Comparing minibinder variants against a PTS EIIB protein

The target was a PTS EIIB type-4 domain-containing protein from Lacticaseibacillus. The site was a largely hydrophobic helical stretch, together with neighboring loops that offered charged side chains and backbone hydrogen-bonding groups.

Target sequence: MAIKFARVDERLVHGQIMTSWIKQYPVSHILIIDDALAADEFTSSVLAMSAPADITIDIQPVAKAAEMLQDDSQPDFFVLFKTPVAAAALVKAGAALPSLNIGNMGSAPDRTPLTRRVFANQTERAAMHELQQLGTDVYLQMLPSDRRVAYQQEVRA

Starting minibinder, 73 residues: NDYYLEGLSDEELLELFKEAMRKFLETDDKEEKRRLKREIIRYFNHNIKRRGGKDVDYIRDILAEAFERKENQ

All structures and effects on binding described here were computed, and none was measured in an experiment.

In the starting model, binder helices 2, 3 and 4 surrounded the target's F42, while helices 2 and 4 also covered its V46 and M49. Binder R51 formed a salt bridge with target D40. Each round mutated the current lead, the best design up to that point, and was judged against it.

Round 1 combined Y58->E, D61->Y and L63->I, and was predicted to be very harmful. Binder Y58 had grazed several target residues, including L12 and L47, whereas E58 only brushed H14. The new Y61 found no steady partner, and I63 kept the contact with target V46. Trading a ring for a charge near hydrophobic residues may have hurt, though that mutation was not isolated.

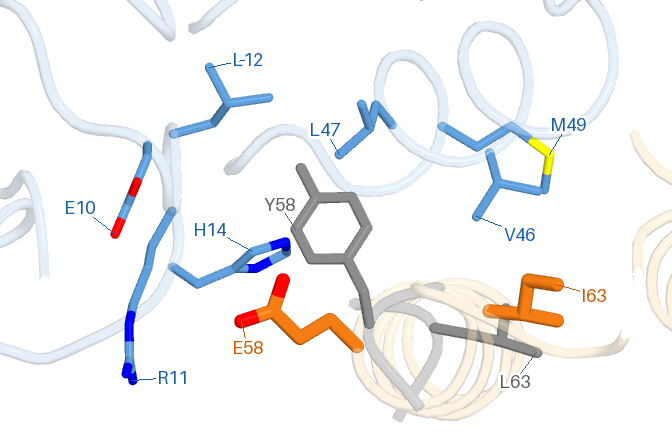
Y58->E and L63->I near target L12, H14, V46 and L47, with old side chains in gray, new ones in orange and target residues in blue. These views use one predicted model apiece and draw its polar contacts as dashes; the text goes by what most predictions agree on, which may be fewer bonds.

In round 2, F24->T alone was predicted to be severely harmful. Binder F24 had rested on target M49, and the threonine variant could not be placed reliably on the target. The small, polar side chain may have removed support for either the interface or the binder's own fold.

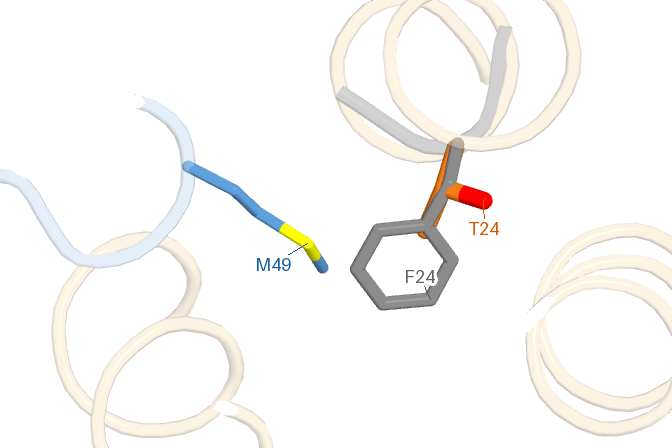
F24->T beside target M49, with the variant laid onto the earlier design's pose.

Round 3 introduced I62->Y, A66->W and K70->G, a set predicted to do great harm. Binder I62 had packed against target V46 and L47; the tyrosine left V46 and hydrogen-bonded to the backbone of R11, V13 and H14. Binder W66 kept target M49 but lost S50, and G70 gave up a hydrogen bond to the target's A51 backbone. New hydrogen bonds evidently did not guarantee a better prediction.

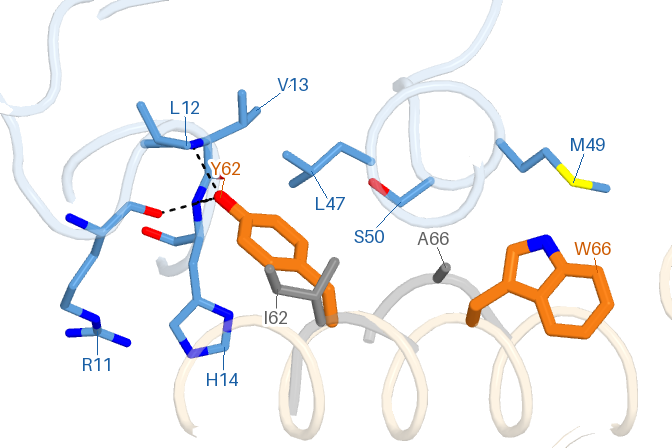
I62->Y and A66->W among target R11, V13, H14, L47, M49 and S50.

F44->V, D61->Y and A66->V came together in round 4 and were predicted to be harmless, with no real gain. The valines only skimmed target surfaces that their predecessors had packed against, F42 for binder position 44 and S50 for position 66. Meanwhile, binder Y61 settled against target R11. Gains and losses may have cancelled, and the starting design remained the current lead.

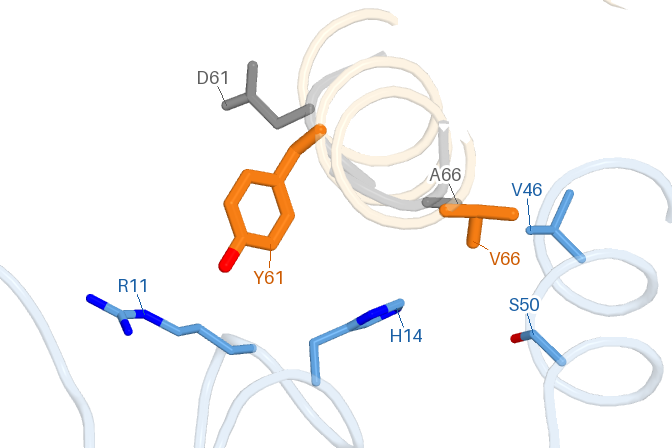
A66->V and D61->Y near target R11, H14, V46 and S50, with the old binder laid onto the new pose.

Round 5 tried L14->A, N47->T and L63->F, with a strongly harmful predicted effect. Binder L14 and N47 had flanked target F42, and L63 had touched target V46. The variant had no dependable binding geometry, so lost packing around F42 and crowding at V46 were only possible explanations.

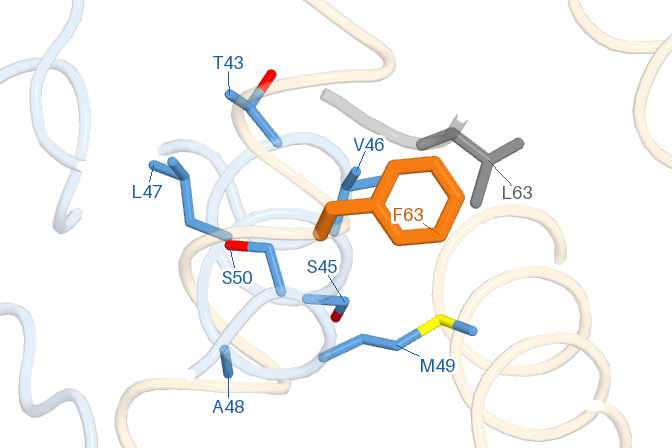
L63->F near target V46, L47 and M49, with the variant laid onto the earlier design's pose.

Round 6 paired K33->R with Y58->W and was predicted to be helpful. Binder position 33 had no steady target contact before or after. At position 58, the tyrosine's glancing contacts gave way to tryptophan packing against target L12, T43 and L47, making the broader ring the likelier contributor. Binder K18 also gained contact with target S45 and M49, as F24 and L25 lost their packing on that methionine. Both mutations passed into the current lead.

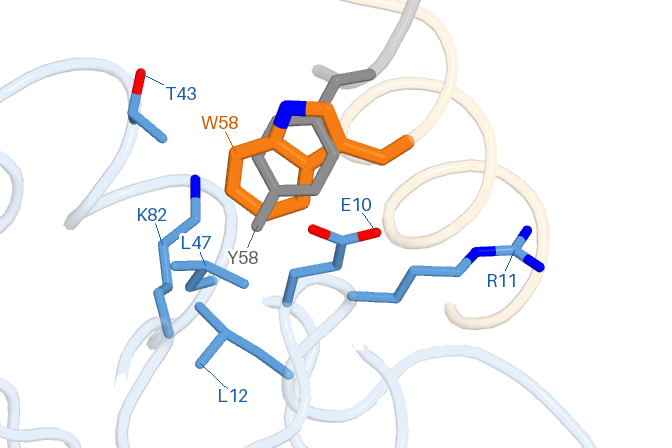
Y58->W beside target R11, L12, T43 and L47.

For round 7, F17->Y, N47->L and R51->Q were together predicted to be very harmful. All three new side chains touched target F42, but binder Y17 lost the phenylalanine's contact with target V46. Binder Q51 lacked the arginine's salt bridge to target D40 and its hydrogen bond to T43. A neutral amide cannot replace a charge pair, which plausibly explained part of the cost.

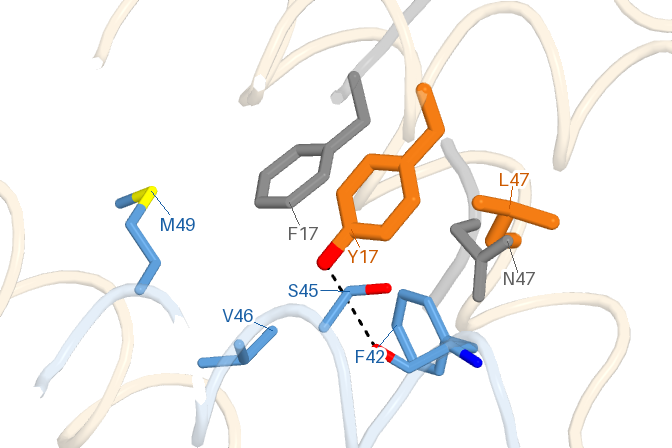
F17->Y and N47->L near target F42, S45, V46 and M49.

Round 8 tested F44->V by itself, and the prediction was that it was harmless. The valine still packed against target F42, although it no longer reached V46. A large ring therefore seemed unnecessary at this binder position, but removing it brought no advantage, and F44 stayed.

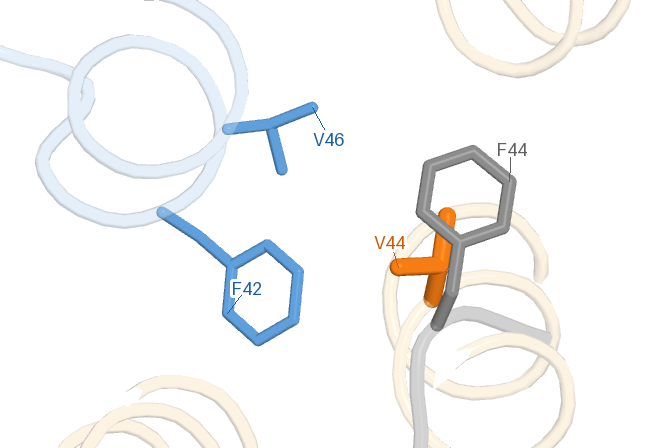
F44->V beside target F42 and V46.

N47->W, in round 9, was predicted to be essentially neutral. The tryptophan retained the asparagine's contact with target F42 and added T43, while binder F44 lost its hold on F42. One contact may simply have replaced another, and the mutation was not carried forward.

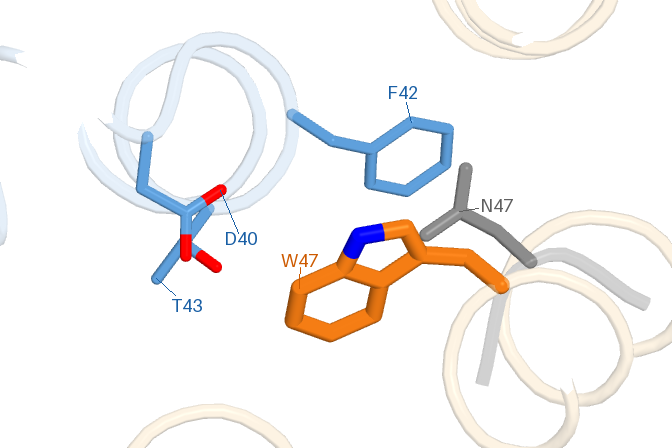
N47->W near target D40, F42 and T43.

Round 10 made F17->W, V56->A and W58->Y, which were predicted to be helpful as a group. Binder F17 had covered target F42 and V46, whereas W17 lay along S45, V46 and M49. The restored Y58 gave up the tryptophan's packing but now leaned on target R11 and hydrogen-bonded to its backbone. Binder position 56 had no steady target contact in either form. A broad ring on the helix and a hydroxyl-bearing ring by the loop may have suited their surroundings, but neither could be credited alone. This variant became the current lead.

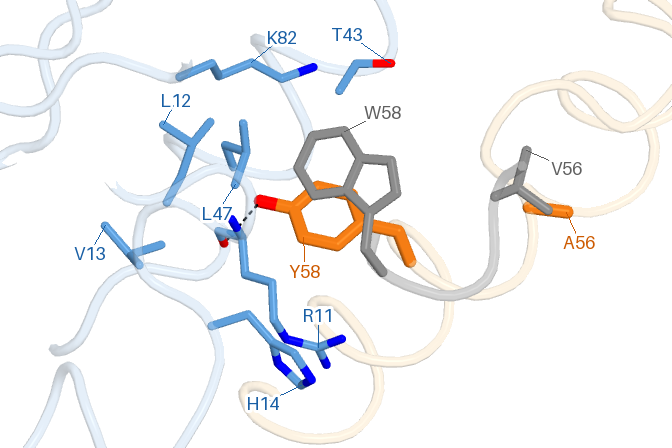
W58->Y and V56->A with target R11, L12, H14, T43 and L47.

In round 11, L14->Q was predicted to be harmful. The leucine had packed against target E41 and F42. Glutamine kept the F42 contact and hydrogen-bonded to target S45 and the E41 backbone, but binder I48 came away from F42. A polar group must shed water to enter an interface, and the new bonds may not have repaid that cost.

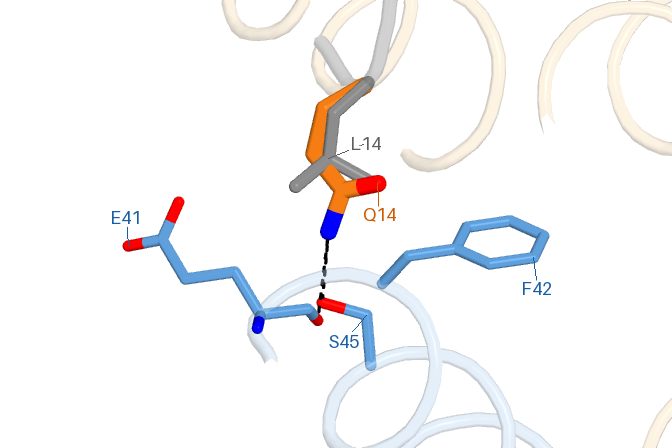
L14->Q beside target E41, F42 and S45.

Round 12 brought M21->V, A66->L and R69->P, and the predicted harm was large. Binder V21 still touched target M49, but L66 only grazed S50, against which alanine had fitted. Proline lost the arginine's hydrogen bond to the target's S50 backbone and its packing against P52. Lacking a backbone amide hydrogen, it may also have disturbed the end of binder helix 4.

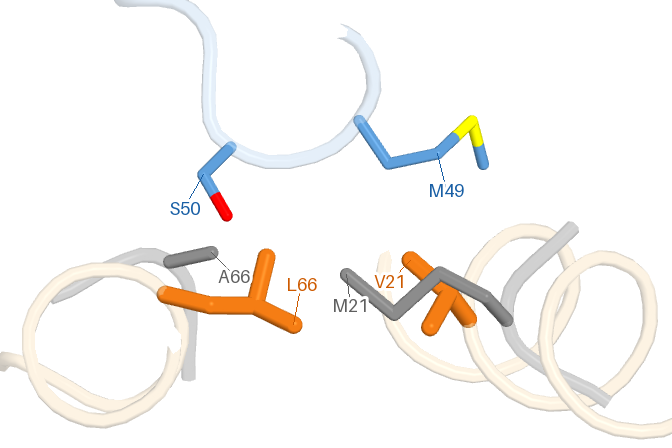
M21->V and A66->L near target M49 and S50.

The single mutation of round 13, M21->E, was predicted to be highly harmful. Glutamate contacted target M49 as methionine had, but binder W17 and K18 both lost their contacts with that residue. A new salt bridge from K18 to target E41 did not rescue the design. The likely difficulty was a negative charge pressed against a hydrophobic side chain.

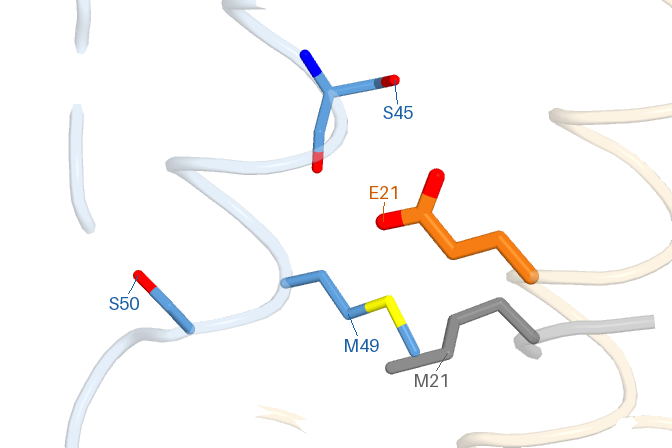
M21->E beside target S45, M49 and S50.

Round 14 combined K18->D with Y58->R and was predicted to be very harmful. The short aspartate lost the lysine's packing against target S45 and M49. Binder R58 put a positive charge near the target's own R11, where tyrosine had made a backbone hydrogen bond. The binder also shifted on the target, consistent with lost packing, repulsion or both.

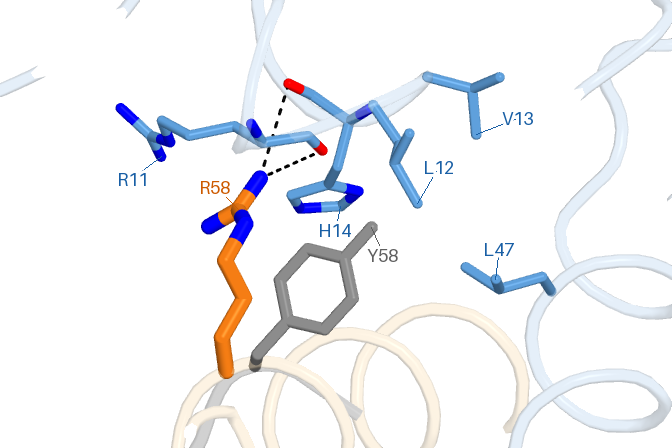
Y58->R near target R11, L12, H14 and L47.

With M21->W, round 15 produced a strongly harmful prediction. The tryptophan kept contact with target M49, hydrogen-bonded to its backbone and reached S50. Elsewhere, however, binder W17 and K18 left target S45, and binder F44 left target F42. The bulky ring may have made its own contacts at the expense of the wider fit.

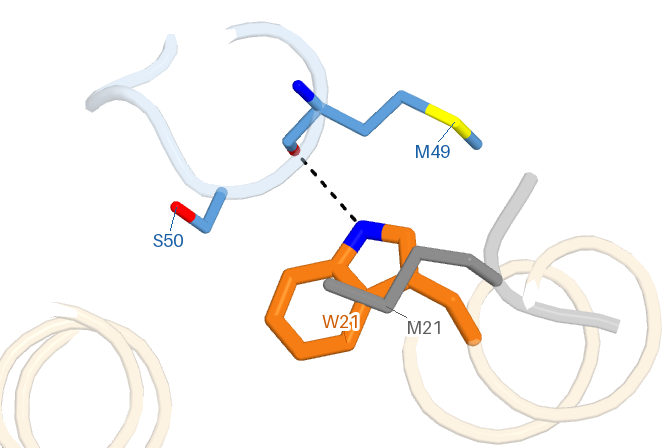
M21->W beside target M49 and S50.

L25->A and R69->K, in round 16, were predicted to be severely harmful. Binder L25 had only brushed target M49, and alanine made no steady contact. Lysine preserved the charge at binder position 69 but lost the hydrogen bond to the target's S50 backbone and the packing against P52. This suggested that arginine's reach and shape mattered, although L25->A could have contributed.

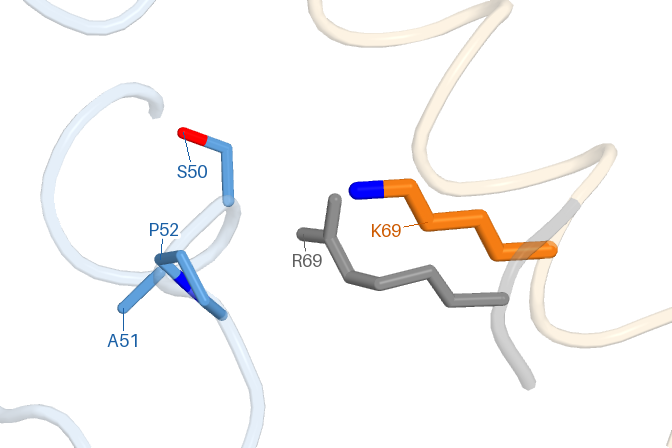
R69->K near target S50, A51 and P52.

Round 17 applied W17->I and N47->I, a pair predicted to be very harmful. Binder I17 touched target M49 but no longer covered S45 or V46, while I47 preserved the contact with target F42. The loss of the broad ring seemed the more probable cause.

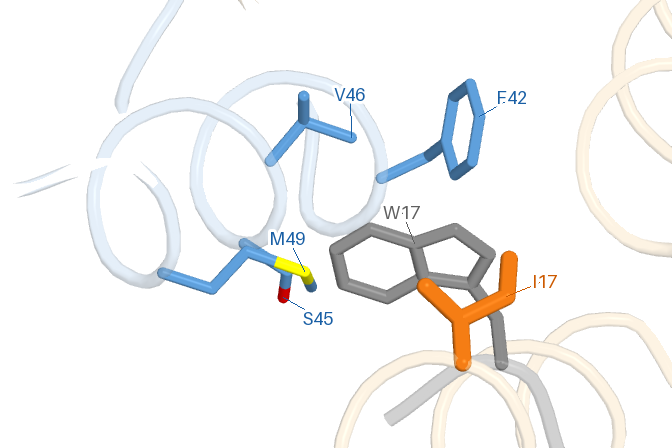
W17->I with target F42, S45, V46 and M49.

In round 18, I59->L was predicted to be helpful. Both side chains packed against target F42, T43 and V46, so the immediate contacts did not explain the gain. Binder Y58 picked up target L47, hinting that leucine's different branching allowed a better fit, even though binder E15 now lay near the like-charged target E41. The mutation was kept.

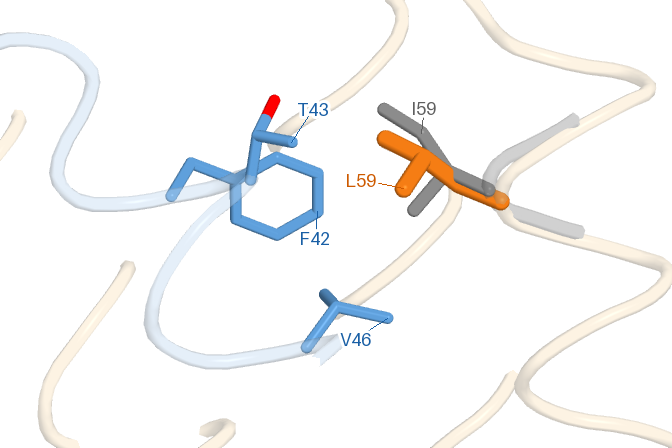
I59->L beside target F42, T43 and V46.

That variant was the best overall and was predicted to bind far better than the start. It carried F17->W, K33->R, V56->A and I59->L, with position 58 back at its original tyrosine.

Final sequence: NDYYLEGLSDEELLELWKEAMRKFLETDDKEERRRLKREIIRYFNHNIKRRGGKDADYLRDILAEAFERKENQ

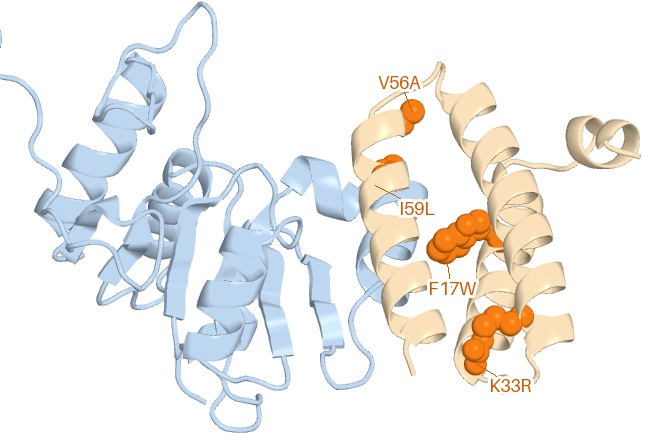
The whole final complex, with the target in pale blue, the binder in pale orange and side chains that differ from the start as orange spheres.

Taken together, the predictions favored close hydrophobic packing over the target's F42, V46 and M49. On the binder, single mutations supported leucine over glutamine at 14, leucine over isoleucine at 59, and flexible methionine over a charged or bulky residue at 21. They also supported keeping F24, although it no longer packed on the target in the final model. Combined mutations pointed, less certainly, to tryptophan at 17, lysine at 18 and an aromatic ring at 58. Binder positions 44 and 47 tolerated valine and tryptophan, respectively.

Around that core, the predictions favored keeping binder R51 paired with target D40, and binder R69 against the target's S50 backbone and P52, though neither arginine was tested alone. They disfavored variants with either charge at binder position 58, and those that gained hydrogen bonds while giving up packing on the target's hydrophobic helix.